User: The target is apolipoprotein M from Anura.

Target sequence: MIHNIWHYFLYLYGLFLDSLSVCDNNNRLSTLSINKTQFPSQYLGRWYFLAAAAIPGTTALETFTVMDNAEFSVRQCREEEKLDFRAAIRIKDGPCVPRKWIYLLPEGSIELRTEGHPDRLTQLFPPRCPHCVILKETDNSYARLLLYSRTPQLEEEFMEEFKKKSSCEGYTDILTLPQQQDYCQIED

Starting minibinder: SEARRALRILISKTLPTADEIDAAREAVRELKRLAPDDPEVQRLATVVERFLDEAAANGGRRSDDVEIHVLYFLRRAERVLRRQQ

This is the structural model for those sequences.
Amino acid sequence: MIHNIWHYFLYLYGLFLDSLSVCDNNNRLSTLSINKTQFPSQYLGRWYFLAAAAIPGTTALETFTVMDNAEFSVRQCREEEKLDFRAAIRIKDGPCVPRKWIYLLPEGSIELRTEGHPDRLTQLFPPRCPHCVILKETDNSYARLLLYSRTPQLEEEFMEEFKKKSSCEGYTDILTLPQQQDYCQIED
Amino acid sequence: SEARRALRILISKTLPTADEIDAAREAVRELKRLAPDDPEVQRLATVVERFLDEAAANGGRRSDDVEIHVLYFLRRAERVLRRQQ
């Protein structure tokens, strides 16, 4: 009895350790949960930028090192194949900087192109966090993962989900932004 | 100051002139020299200098990343210089 109990405990402990170190399907980026009938409408509205990840030794995260926070507003243009992104970036201890760009929605696709940047591809990967989305942004200069949330603060469990999924894809250079409430106003 | 003015002119345009880029380089060198012991000023100066070299090589077109780095660089440099007074 006691011998069997120790064997069982060691077995369970080994299973626990394996779960911490394994990149399985639950820790991989996936598009399977995207409902195409609710795309892009499900993703319109407000998002908070909370974290980014990149391949070590690149400059892909450099632009994020100078900001405290960023808030985004996504709306569909009159042209159904275009999304209007507007952002307000708070520079560290400094002013607000507005940004805007247009994503292009090729017919029947859930992949986005950026108007004026033909080499840039943006892919959406909804994580387990129900109020989050992970974007993978690639072009000739960089590849990076970007974590957005509907809320300006994120539960530690879901931040750890982002870190784990990023690491399993090889994006082990991770930057998190402060989860503060001093956001700039987005300009129309 | 003259350095602040040169950097703000640079970021007000997507296509600054060669003279405006050169004036921005001189402004970065001056602020870098005035704050030699602040590692963040030194790091930001290196990043801004790289962006200016890229703009000069690309017909004057600067990236949007230049603006946010210059804004933080100025803020940091001015804070450091105030502490020295």

Reply: All structures and changes in binding described here are computed predictions, unconfirmed by measurement.

User: What does A18P do to the binder?

Reply: The variant ranks about level with the starting design, which remains the baseline. Position 18 lies in the binder's second helix, where neither alanine nor proline keeps up any contact with the target.

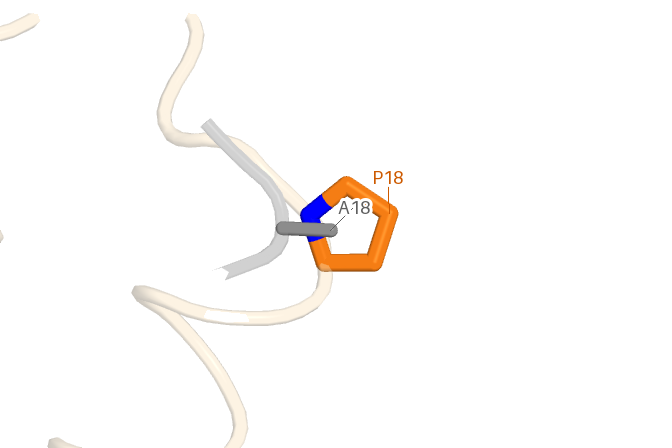
A18P has no target residue near enough to draw; close-ups show the old side chain in gray, the new one in orange and target residues in blue. The close-ups each come from a single predicted structure, whose polar contacts are dashed; a bond that most other predictions lack is treated as absent in the text.

User: What about E67S, in helix 4?

Reply: It scores far below the baseline and is dropped. The binder's E67 forms a salt bridge with target R99, whereas serine offers only a hydrogen bond. The binder also shifts, and its D65 loses a hydrogen bond to target T63. A negative charge opposite R99 probably helps hold this helix in place.

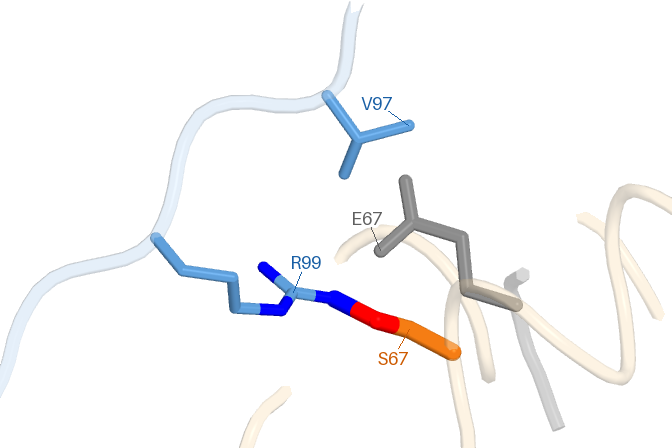
E67S is shown with target V97 and R99.

User: How does D64Y fare?

Reply: It ranks far lower, so D64 stays. From the loop before helix 4, this aspartate rests against target R99 and makes a backbone hydrogen bond to it. The tyrosine variant cannot be placed reliably on the target, so its contacts are unknown. Either the bulky ring or the lost charge could be responsible.

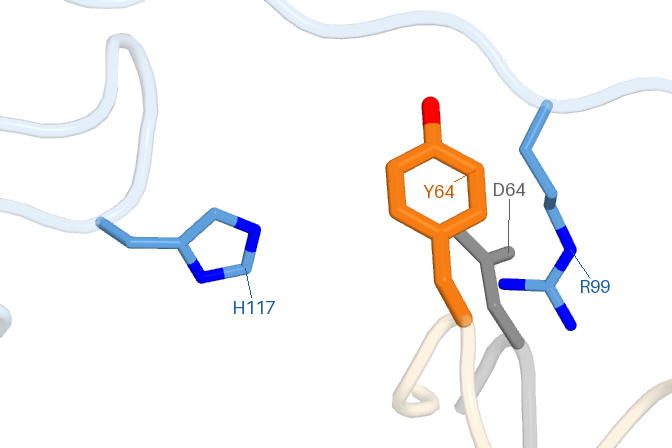
D64Y is shown with target R99 and H117.

User: And I68Q, in helix 4?

Reply: The modelled interface deteriorates, and the baseline stands. The binder's I68 nestles among target T63, V66, I91 and V97, a largely hydrophobic patch. Glutamine still meets I91 and forms hydrogen bonds with target T63 and R99, but these apparently do not repay the lost packing against the valines.

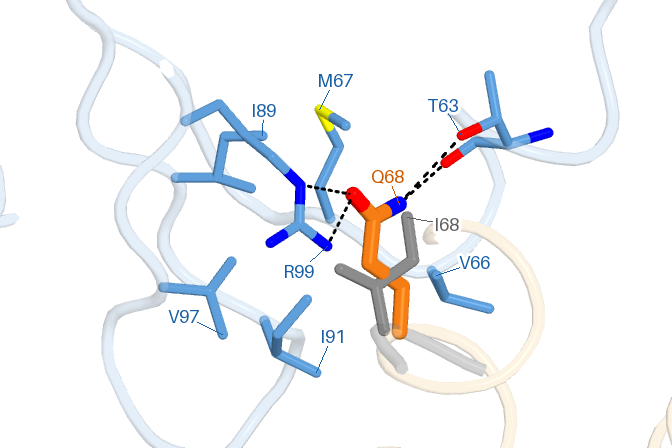
I68Q is shown among target T63, V66, M67, I89, I91, V97 and R99.

User: What happens with I68E?

Reply: This variant scores far below the baseline and is set aside. The prediction gives no dependable arrangement of the complex. A likely reason is the cost of burying a carboxylate in the nonpolar patch that isoleucine occupies.

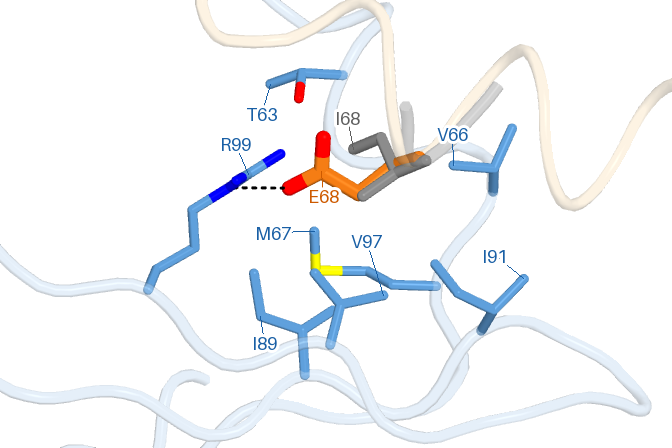
I68E is shown among target T63, V66, M67, I89, I91, V97 and R99.

User: How about E67D?

Reply: It ranks higher and becomes the baseline. Aspartate preserves the salt bridge to target R99 with a side chain one methylene shorter. Nearby, binder D65 settles against target T63, while binder I68 loses touch with T63 and binder H69 stops packing against target E62. The shorter, less flexible acid may hold the charge pair in a more favorable geometry.

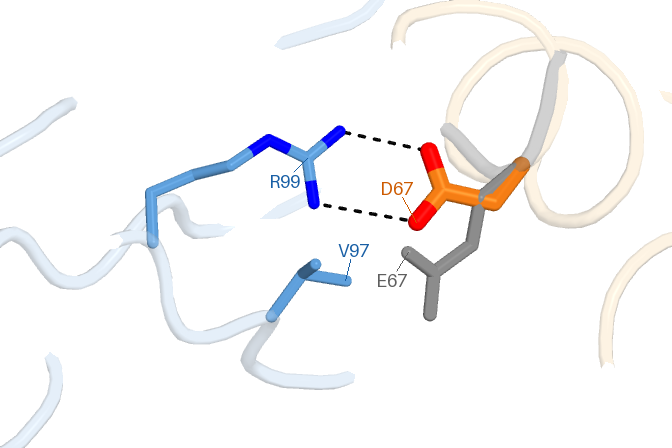
E67D appears beside target V97 and R99.

User: What do A27G and S63R do together?

Reply: The modelled interface improves, and both mutations join the baseline. Position 27, in helix 2, has no lasting contact with the target either way. In the loop, S63 has none either, while its replacement R63 just grazes target E62. Binder F51 also comes to lie against E62. Arginine's charge may suit that acidic neighbor, but neither mutation is tested alone, so neither can take the credit.

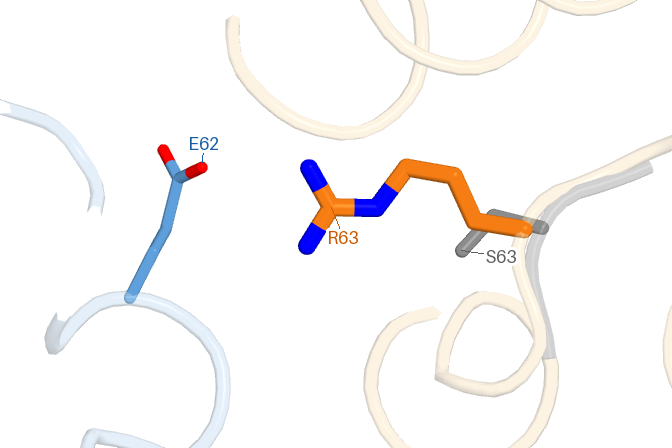
S63R is shown with target E62.

User: What is the result of H69N, in helix 4?

Reply: It ranks far lower than the baseline and is not kept. The histidine ring lies against target E62 and V66, whereas asparagine only skims those residues, T63 and T65. Despite some new contacts elsewhere, binder F51 leaves target E62, and the hydrogen bonds from binder D64 to target R99 and from binder D65 to target T63 disappear. Asparagine seems too small and polar to cover this surface.

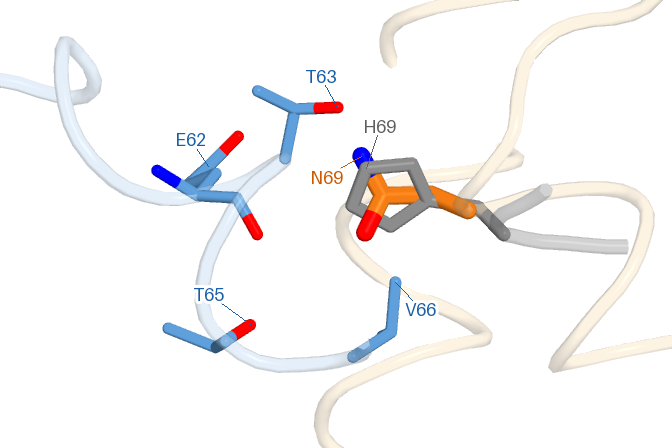
H69N is shown with target E62, T63, T65 and V66.

User: And R43L with L44G, both in helix 3?

Reply: The pair scores far below the baseline, so neither is carried forward. Binder R43 and L44 lightly brush target T65 and V66, respectively. Their replacements lose even that, and binder F51 parts from target E62. Such modest losses hardly explain so large a drop. Glycine might destabilize the helix or the binder's core, but the two mutations' effects cannot be separated.

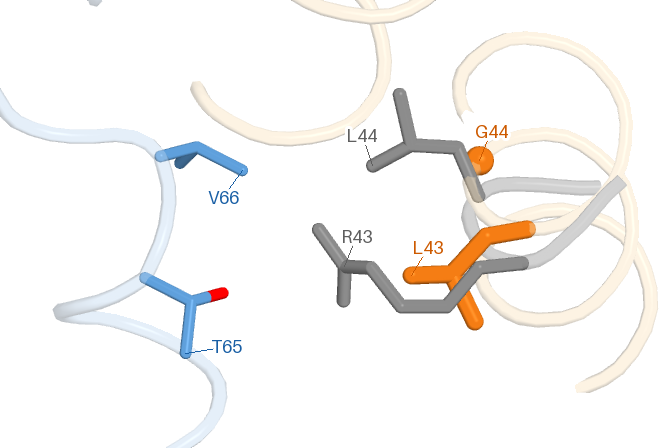
R43L and L44G appear with target T65 and V66.

User: What about R43H with R79K?

Reply: The ranking is essentially unchanged, and the baseline stays. Histidine gives up the binder's faint contact with target T65. In helix 4, R79 lies against target D93 and forms a salt bridge with it, while lysine scarcely reaches it. Unless the mutations offset each other, that bridge seems to contribute little.

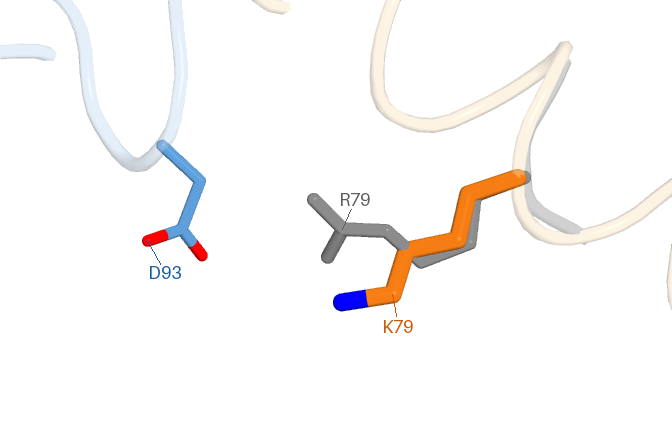
R79K is shown with target D93.

User: How does I68V compare?

Reply: It ranks lower, so isoleucine is retained. Both side chains meet target V66, I91 and V97, so the contacts alone do not explain the difference. Valine is one carbon smaller and presumably fills the hydrophobic patch less completely.

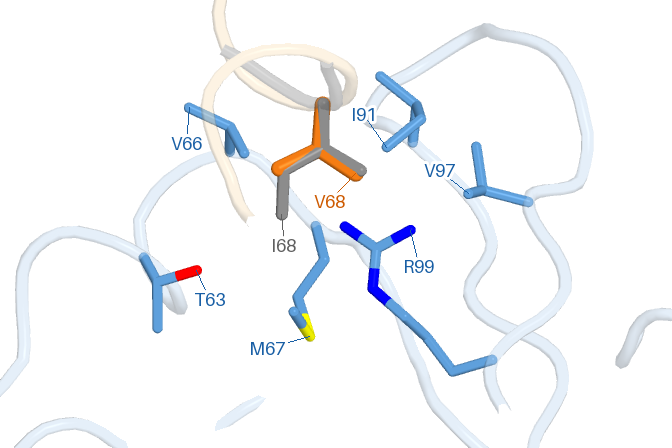
I68V is shown among target T63, V66, M67, I91, V97 and R99.

User: What does R83A do?

Reply: It scores about the same as the baseline and is not adopted. Position 83 sits near the end of the binder's fourth helix, and neither arginine nor alanine engages the target consistently.

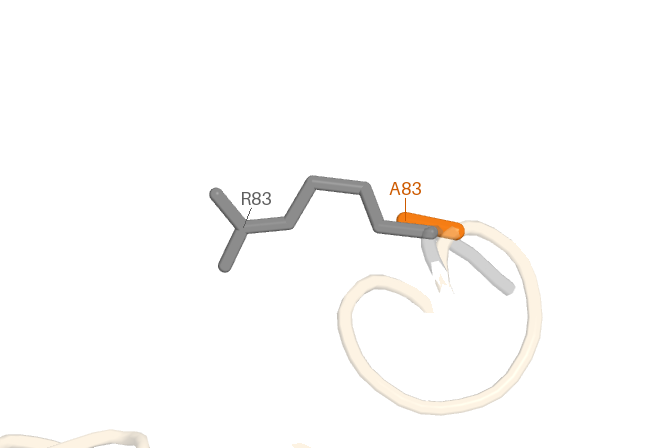
R83A is shown with no target residue close enough to draw.

User: And D67E, on the current baseline?

Reply: The modelled interface deteriorates, so D67 stays. The restored glutamate still pairs with target R99, and binder E54 and R63 gain hydrogen bonds to target T59. However, binder D65 loses its hydrogen bond to target T63, and binder I68 comes away from target V66 and I91. The longer acid may satisfy R99 at the expense of neighboring packing, which fits the earlier preference for aspartate.

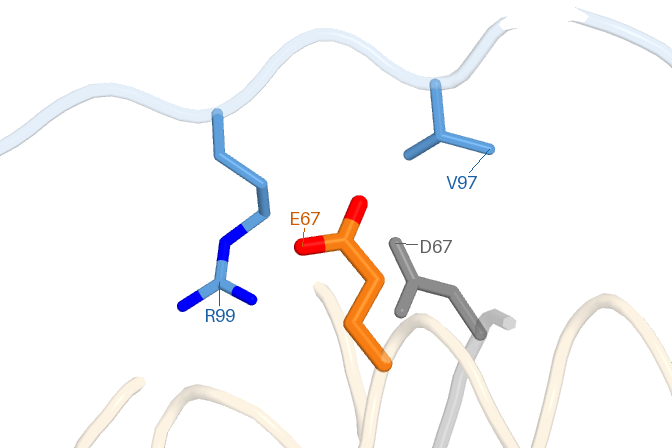
D67E appears beside target V97 and R99.

User: What happens with H69F?

Reply: It scores far above the baseline and takes its place. Phenylalanine keeps histidine's contacts with target E62 and V66 and adds target T63. In helix 3, binder R50 trades its salt bridge with E62 for a hydrogen bond to the backbone of target G57, and both R50 and F51 settle against target T59. Hydrogen bonds from binder D64 to target R99 and from binder D65 to target T63 are lost. Taken with H69N, this suggests that the site rewards a broad, nonpolar ring able to cover the valine and the carbon atoms of its polar neighbors.

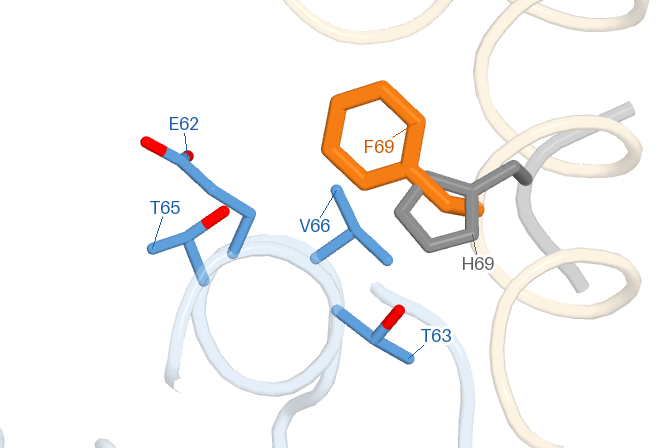
H69F is shown with target E62, T63, T65 and V66.

User: How about V48I, in helix 3?

Reply: It ranks roughly level, leaving the baseline as it is. Neither side chain has a sustained contact with the target. Elsewhere, binder I68 picks up target M67 and V97, while binder F51 loses target E62 and binder F69 loses target T63. These changes may simply balance out.

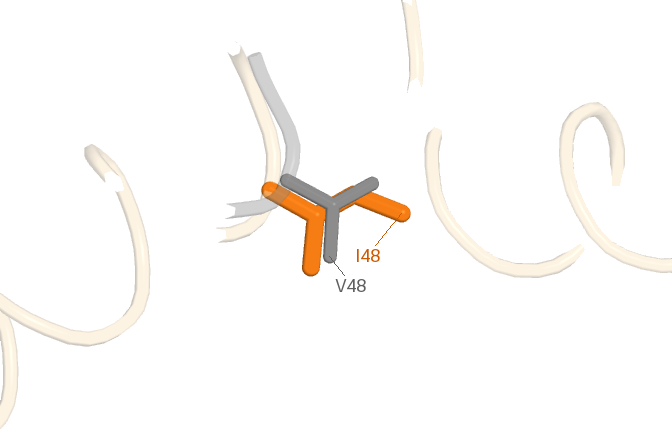
V48I is shown with no target residue near enough to include.

User: Which design comes out best overall?

Reply: The one carrying A27G, S63R, E67D and H69F. It ranks far higher than the starting design, and its interface is predicted with confidence.

Final sequence: SEARRALRILISKTLPTADEIDAAREGVRELKRLAPDDPEVQRLATVVERFLDEAAANGGRRRDDVDIFVLYFLRRAERVLRRQQ

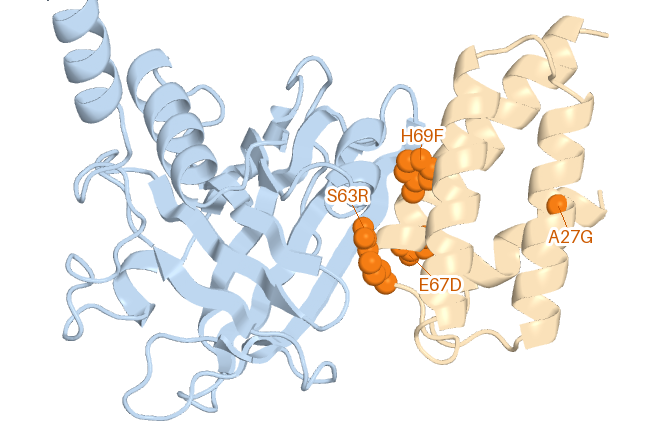
The whole final complex shows the target in pale blue and the binder in pale orange, with side chains that differ from the start as orange spheres.

User: What does this target want from a binder?

Reply: The predictions favor a hydrophobic face on helix 4 with acidic residues beside it. Binder position 68 does best with isoleucine, facing the patch around target I91, and position 69 with phenylalanine, over target E62, T63 and V66. Position 67 favors an acid opposite target R99, with aspartate ahead of glutamate.

In the final model, binder L71 and Y72 extend the packing over target I91, while binder D64 and D65 form salt bridges with target R120 and R144, respectively. Helix 3 contributes V47, R50, F51 and E54 around target T59 and E62. Of these supporting positions only D64 is mutated, so the others' importance is inferred from contacts alone.

The predictions disfavor polar, charged or smaller residues at binder position 68, asparagine at 69, serine at 67, tyrosine at 64, and R43L combined with L44G. Overall, they favor filling the nonpolar patch snugly and keeping a short acid against target R99, rather than adding hydrogen bonds at the cost of that packing.